# Designing a minibinder for a fungal AvrLm4-7 domain protein

The target is an Avirulence Effector AvrLm4-7 domain-containing protein from the Colletotrichum acutatum species complex.

Target sequence: MKPTTFLAVMAIAGSGVNADCFPKGMIGHYGTWLKQKVTAVGADRLSLVCMAIAGAAKEAFVGEESRTFCMQEQDGLKWDFSIKNLNSGNRVLGQAECMSGLSKEAYNCYRGGRTSYWNWEYASDPNAGSCMGK

Starting binder, 84 residues: VPVLEFEFLGITIQPSPSAKSSNPEAKKLQRRLMRRILKLFKKLIKKAIKRAGKKDGNPEERRRYKRQYRKMEKKFRKFERALQ

The predicted pose of the binder on its target:
């Protein structure tokens, strides 16, 4: 019930083994909504996040840069995604690596999660409210 | 710090490159990234417009997607002005 200790150990070990799931918060249902395709473009919702802030955008993260992306699932339920370059140097994050990191936090956690490992911190976080902060 | 938010095929999305970086070039990076993100999503909706215009396509969907394309352009122009 208190996964904080696992998060610290995983981050130090440079793992991508298990997500550190949030013990409280809005229910994300293991990212079921994120797995669904947006029919008009044939891409799932999580891949749209990664296209925007990682692989397809082809813009390197500068040292310690965080990028966020909010997606509104429904009234009162949003997803806050975050990726941070943990190094001081510039790094490119590819589409596959982005998908691997965010999906662990979204698909393996009932309420989302946040895990740091090696060069990156990933968060997929279902929250109450709207992307505009209402 | 200005925020870019827009509708993409029925989903409200808000990409937000970090303002927490200590990099003094943050505004330039933010503007460049947001332009690339918008270009990407405009390309995706252009594909949806093209599919909707084909033989078995839905004309009402095509009109809806065209309106979203224009709204995304307007949102970006507001974002760029606010960033100056």
């Amino acid at each position: 019930m208190k996964p904080t200790t696992f998060l610290a150990v995983m981050a130090i070990a440079g793992s991508g083994v298990n997500a550190d799931c949030f013990p409280k918060g809005m229910i994300g249902h293991y990212g079921t909504w994120l797995k669904q395709k947006v029919t008009a473009v044939g891409a799932d919702r999580l891949s749209l996040v990664c296209m925007a802030i990682a692989g397809a955008a082809k813009e390197a993260f500068v040292g310690e840069e965080s990028r966020t992306f909010c997606m509104q699932e429904q009234d009162g339920l949003k997803w806050d995604f975050s990726i941070k370059n943990l190094n001081s140097g510039n790094r490119v994050l590819g589409q596959a690596e982005c998908m691997s990191g965010l999906s662990k936090e979204a698909y393996n956690c009932y309420r989302g999660g946040r895990t740091s490992y090696w060069n990156w911190e990933y968060a997929s976080d279902p929250n109450a409210g709207s992307c505009m902060g209402k | 710090v200005p925020v870019l938010e827009f509708e993409f095929l029925g989903i409200t999305i808000q990409p937000s490159p970090s303002a927490k970086s200590s990099n003094p070039e943050a505004k330039k990076l933010q503007r460049r990234l947001m332009r690339r993100i918008l270009k990407l999503f405009k390309k995706l909706i252009k594909k949806a417009i093209k599919r909707a215009g084909k033989k078995d396509g839905n004309p009402e969907e095509r009109r809806r997607y065209k309106r979203q394309y224009r709204k995304m352009e307007k949102k970006f122009r507001k974002f760029e002005r606010a960033l100056q």

The site comprises the target's strand from E64 to Q72, a helix bearing L48, M51 and A52, and loops around A40, E59 and M132. The binder pairs its second strand with that target strand and lays its first helix alongside. All structures and binding effects here are computed by a model, not measured. Each mutant is made from, and compared with, the best design so far, called the template.

## The paired strand and its neighbors

We begin with P17V+L33F. Binder P17 grazes target S66 and R67, while L33 packs on target A57, E59 and R67. Once this variant is adopted, the binder is predicted to bind more tightly, and it becomes the template. V17 packs on target E65, F33 rests on R67, and binder R36 gains hydrogen bonds to the target backbone at M51, A52 and A54. Valine suits a strand better than proline, and an aromatic ring can lie against arginine, so either mutation could be responsible.

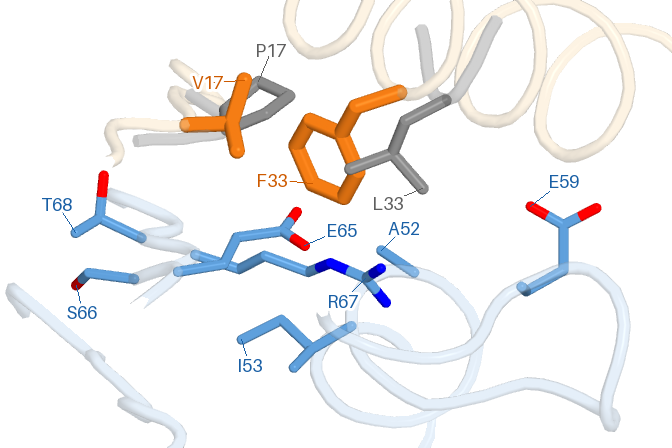
P17V+L33F near target E65, S66 and R67, with old side chains gray, new ones orange and target residues blue. In every panel, a dashed line is a polar contact in that particular model; the text counts only contacts that most of the models share.

In F8L+R36K, binder F8 starts on target L48, and R36 holds those backbone bonds close to the like charge of target R67. This variant is thought to leave the binder less able to bind. L8 finds no steady contact, and K36 packs on target A57 and E59 without the bonds. Either loss could matter.

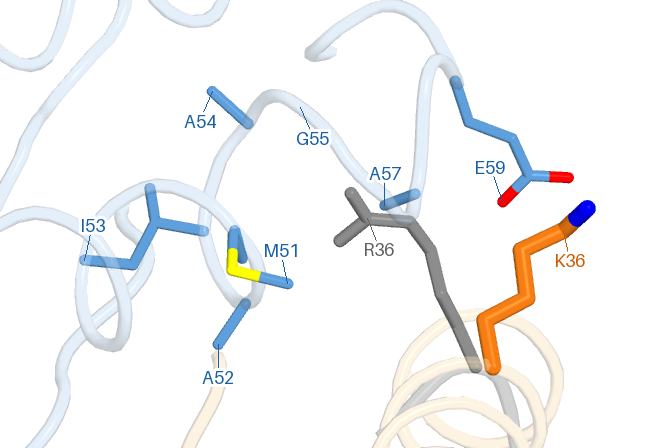
R36K beside target M51, A52, A54, A57 and E59.

Next is I11A+Q14I. Binder I11 packs on target R45 and M71, while Q14 pairs backbones with target C70 and touches C131. With these mutations, predicted binding weakens. I14 keeps its contacts and adds target M132, but A11 hardly reaches M71, and binder R36 loses its backbone bonds. Lost hydrophobic bulk at 11 is a plausible but untested cause.

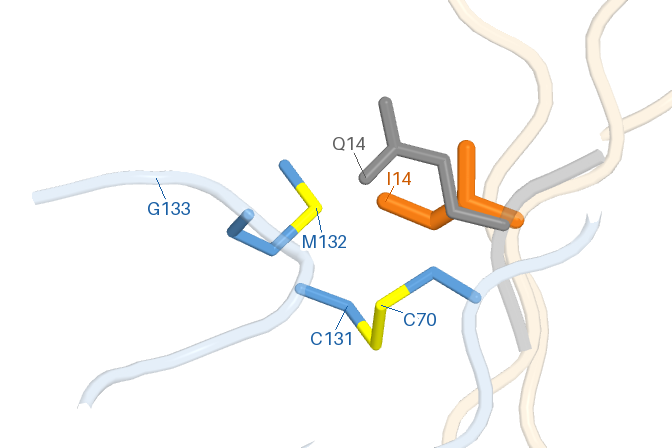
Q14I beside target C70, C131 and M132.

S18E alters a residue whose backbone bonds to target S66. From what the model says, it likely has little effect on binding, so the template stays. E18 makes the same bond, which suggests that the backbone does the work here.

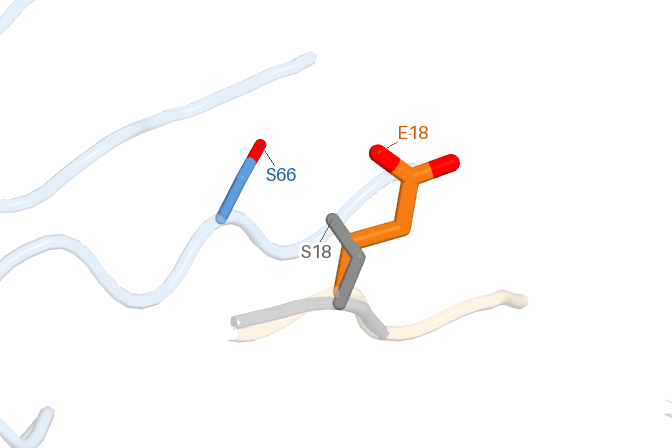
S18E beside target S66.

## Around the target's helix and the E59 loop

R36K+I37R replaces the backbone-bonding arginine and an isoleucine that packs on target A52. Once this variant is adopted, the binder is expected to bind far more loosely. K36 forms a salt bridge with target E59, and R37 touches A52 and bonds to the backbone of A54, but binder L40 leaves A52. A charge at 37 may be costly against this nonpolar patch, though both mutations could contribute.

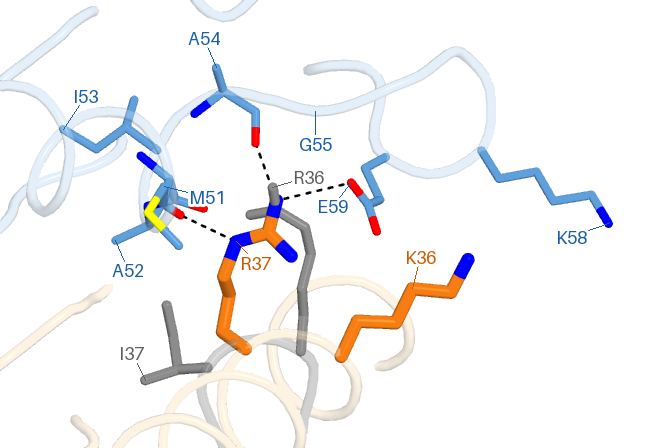
R36K+I37R near target A52, A54 and E59.

R36N changes that arginine alone, which touches target E59 as well as bonding to the backbone. The variant is thought to leave the binder better able to bind, and it becomes the template. N36 hydrogen-bonds to target E59, binder R32 regains a salt bridge with E59, and binder F41 packs on target L48. A neutral side chain probably relieves repulsion from target R67, whereas lysine would keep the charge.

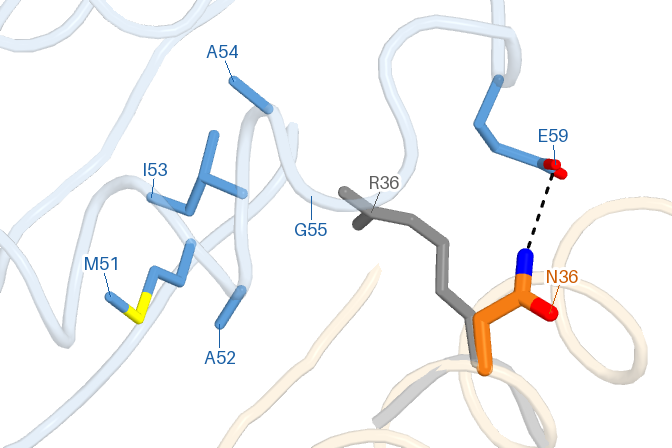
R36N near target M51, A52, A54 and E59.

In L29K+R51D, binder L29 starts against target V62 and E65, and R51 only brushes target T39, A40 and G42. With this pair, predicted binding holds about steady, and neither mutation is kept. K29 still packs on V62, while D51 has no lasting contact. Lysine's carbon chain may stand in for leucine.

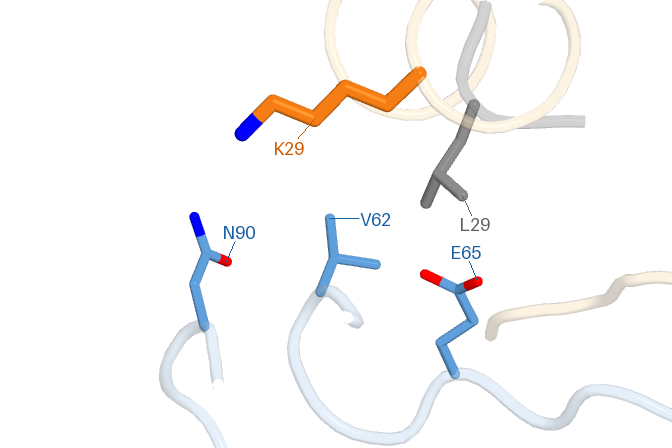
L29K near target V62, E65 and N90.

L29I+F41R changes the same leucine and a phenylalanine resting on target L48 and F69. From what the model says, it likely diminishes binding greatly. I29 retains target V62, but R41 makes no steady contact, and binder F8 also leaves L48. The likelier culprit is F41R, which swaps a ring for a charge in a hydrophobic cluster, though it is not tested alone.

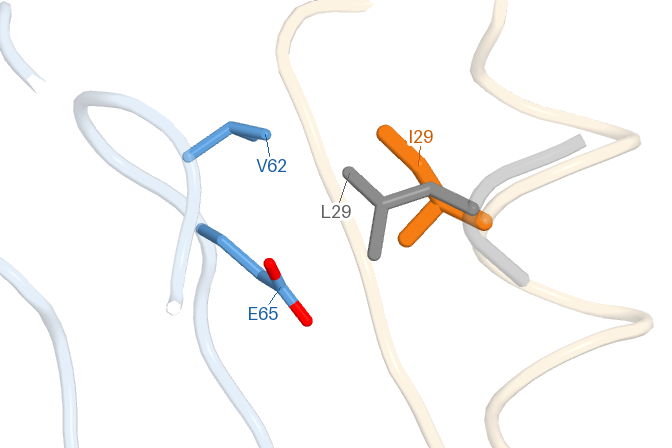
L29I beside target V62 and E65.

## Along the strand and its flanks

Consider I13Y+V17I, where binder I13 packs on target F69 and V17 on target E65. Once this variant is adopted, the binder is predicted to bind much more loosely. Y13 adds target M71 and I17 adds R67, yet binder F8 and F41 both lose target L48. The bulky tyrosine may crowd the cluster.

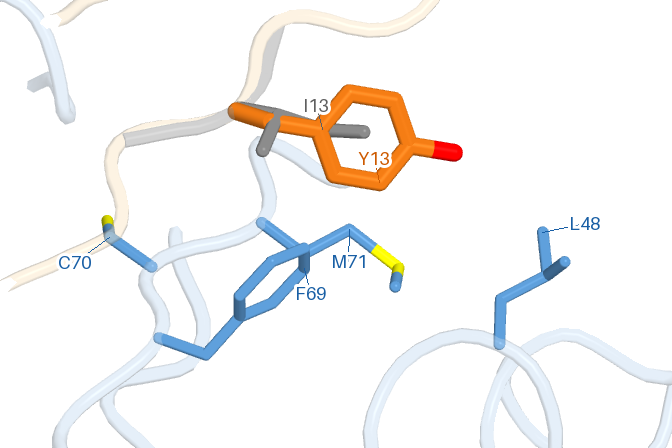
I13Y among target L48, F69, C70 and M71.

Q14R replaces the glutamine that pairs with target C70 and touches C131. It is thought to leave the binder about as able to bind, and the template stays. R14 preserves both contacts, apparently because neither requires glutamine.

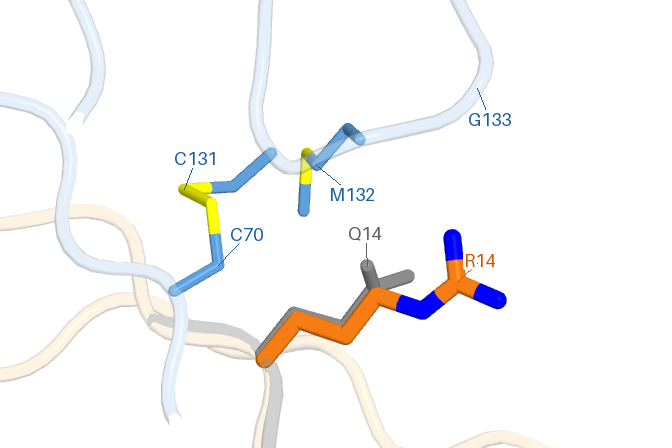
Q14R beside target C70, C131 and M132.

In F8Y+I37L, binder F8 starts on target V41 and L48, and I37 on target A52. With these mutations, predicted binding weakens sharply. L37 still meets A52, but Y8 only skims its partners, and binder F41 loses L48. A hydroxyl may suit this nonpolar spot poorly, or leucine's different branching may disturb the packing.

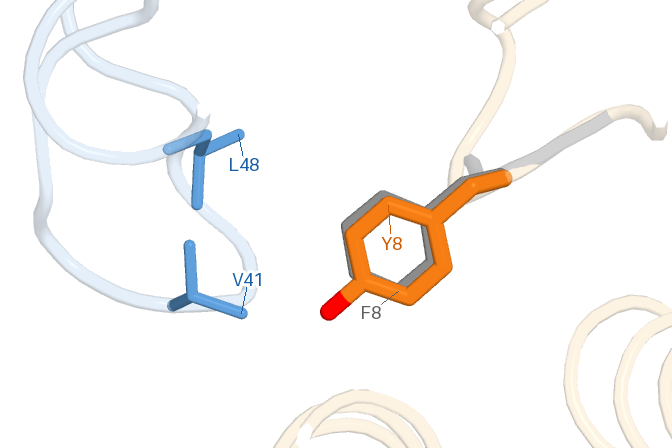
F8Y beside target V41 and L48.

E5D+R51K shortens a glutamate lying on target M132 and replaces the arginine skirting target A40. From what the model says, it likely leaves binding much the same, so it is not kept. D5 and K51 bond to the target backbone at G133 and T39 respectively, while binder A48 and Y65 lose target A40. These peripheral gains and losses may cancel.

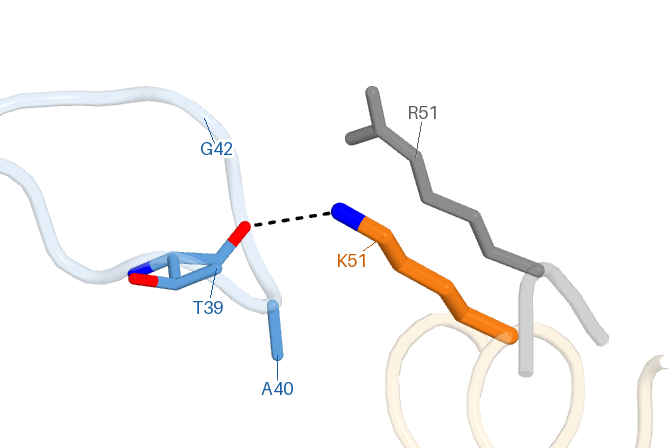
R51K near target T39, A40 and G42.

T12P+Q14R changes residues that pair backbones with target Q72 and C70. Once this variant is adopted, the binder is expected to bind about as before, and the template stands. Both pairings survive. P12 packs on target Q72 and M132, and R14 bonds to the backbone of target C131. Those gains may be offset as R14 nears positive target K78 and binder I11 leaves target M71.

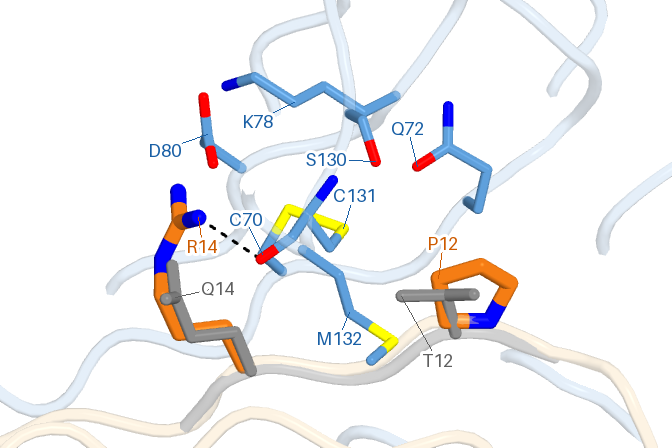
T12P+Q14R near target C70, Q72, K78, C131 and M132.

Now I13Y is tested alone, replacing the isoleucine on target F69. It is thought to leave the binder far less able to bind. Y13 again reaches target M71, and again binder F8 and F41 lose target L48. Tyrosine thus suffices for the predicted loss, probably by prying apart the neighboring packing.

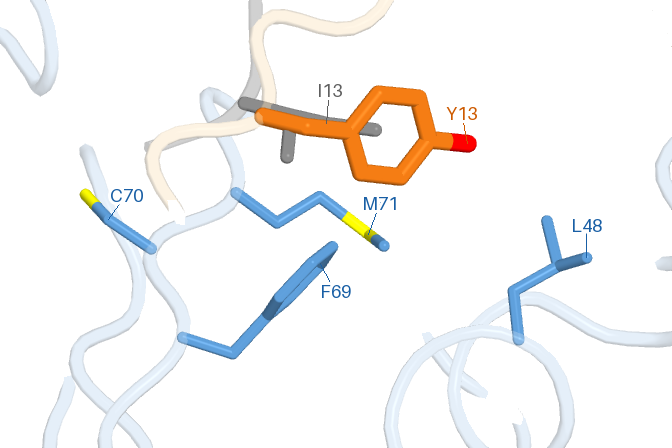
I13Y among target L48, F69, C70 and M71.

In T12K+L29K, binder T12 offers only a backbone bond to target Q72, while L29 touches target V62 and E65. With this pair, predicted binding improves, giving a new template. K12 keeps the bond and packs on target Q72 and M132, K29 retains V62, and binder E5 and Q14 bond to the target backbone at G133 and C131. The earlier L29K mutant changed little, which points toward T12K without isolating it. Proline at 12 made similar contacts with no predicted gain, so contacts do not fully explain this result.

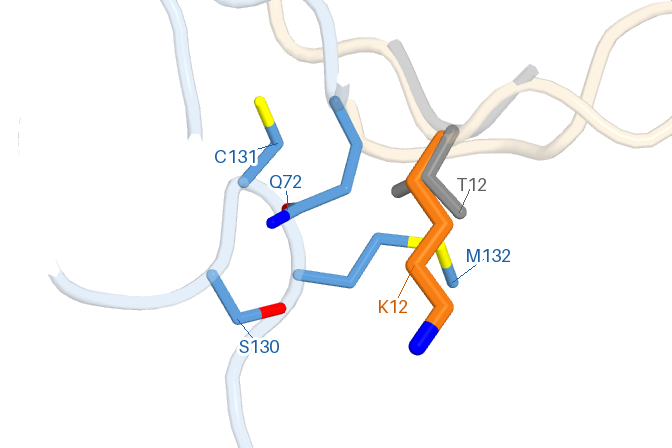
T12K beside target Q72, C131 and M132.

V17E+Y65I changes a valine packed on target E65 and R67, and a second-helix tyrosine on target A40. From what the model says, it likely diminishes binding severely, and the template stays. The binder shifts position: I65 still touches target A40, but E17 has no stable partner, and binder F8 leaves target V41 and L48. Repulsion between E17 and target E65 is one possibility, though Y65I may share the blame.

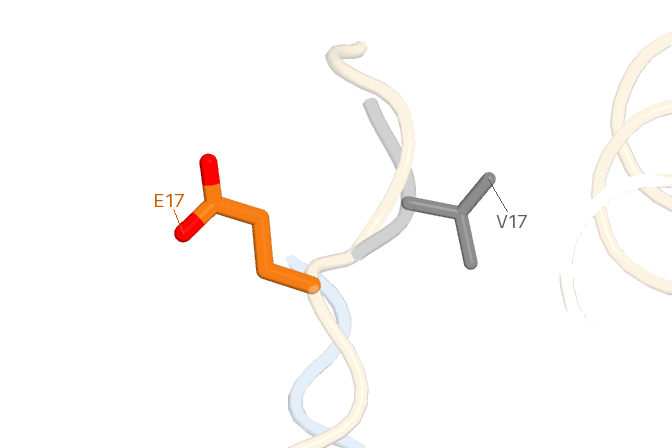
V17E, with the old binder laid onto the new pose and no target residue near enough to be drawn.

## The whole interface

The best design carries T12K+P17V+L29K+L33F+R36N. It is predicted to bind far better than the starting binder, and the model is confident in its interface.

Final sequence: VPVLEFEFLGIKIQPSVSAKSSNPEAKKKQRRFMRNILKLFKKLIKKAIKRAGKKDGNPEERRRYKRQYRKMEKKFRKFERALQ

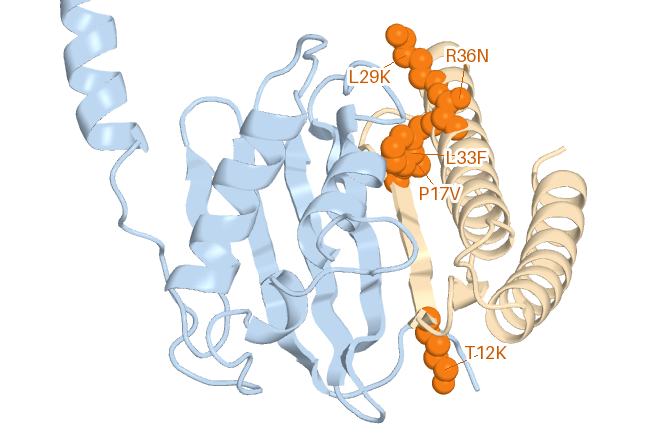
The final complex, with the target pale blue, the binder pale orange and the side chains that differ from the start as orange spheres.

The predictions favor a binder strand whose backbone at 12, 14, 16 and 18 pairs with target Q72, C70, T68 and S66. Side chains at 14 and 18 have some freedom, and the best design sets lysine at 12 against target M132.

They also favor closely fitted hydrophobic packing: binder F8 and F41 on target L48, I13 and F41 on F69, I11 on M71, and I37 on A52. Near target R67, the favored combination is valine at 17, phenylalanine at 33 and neutral asparagine at 36, with binder R32 pairing with target E59. Binder positions 5, 29 and 51 appear more forgiving.

The clearest thing to avoid is tyrosine at 13. Paired mutants also caution against replacing F8, shrinking I11, or placing charge at 17, 37 or 41. In these predictions, extra contacts do not make up for disturbing the cluster around target L48.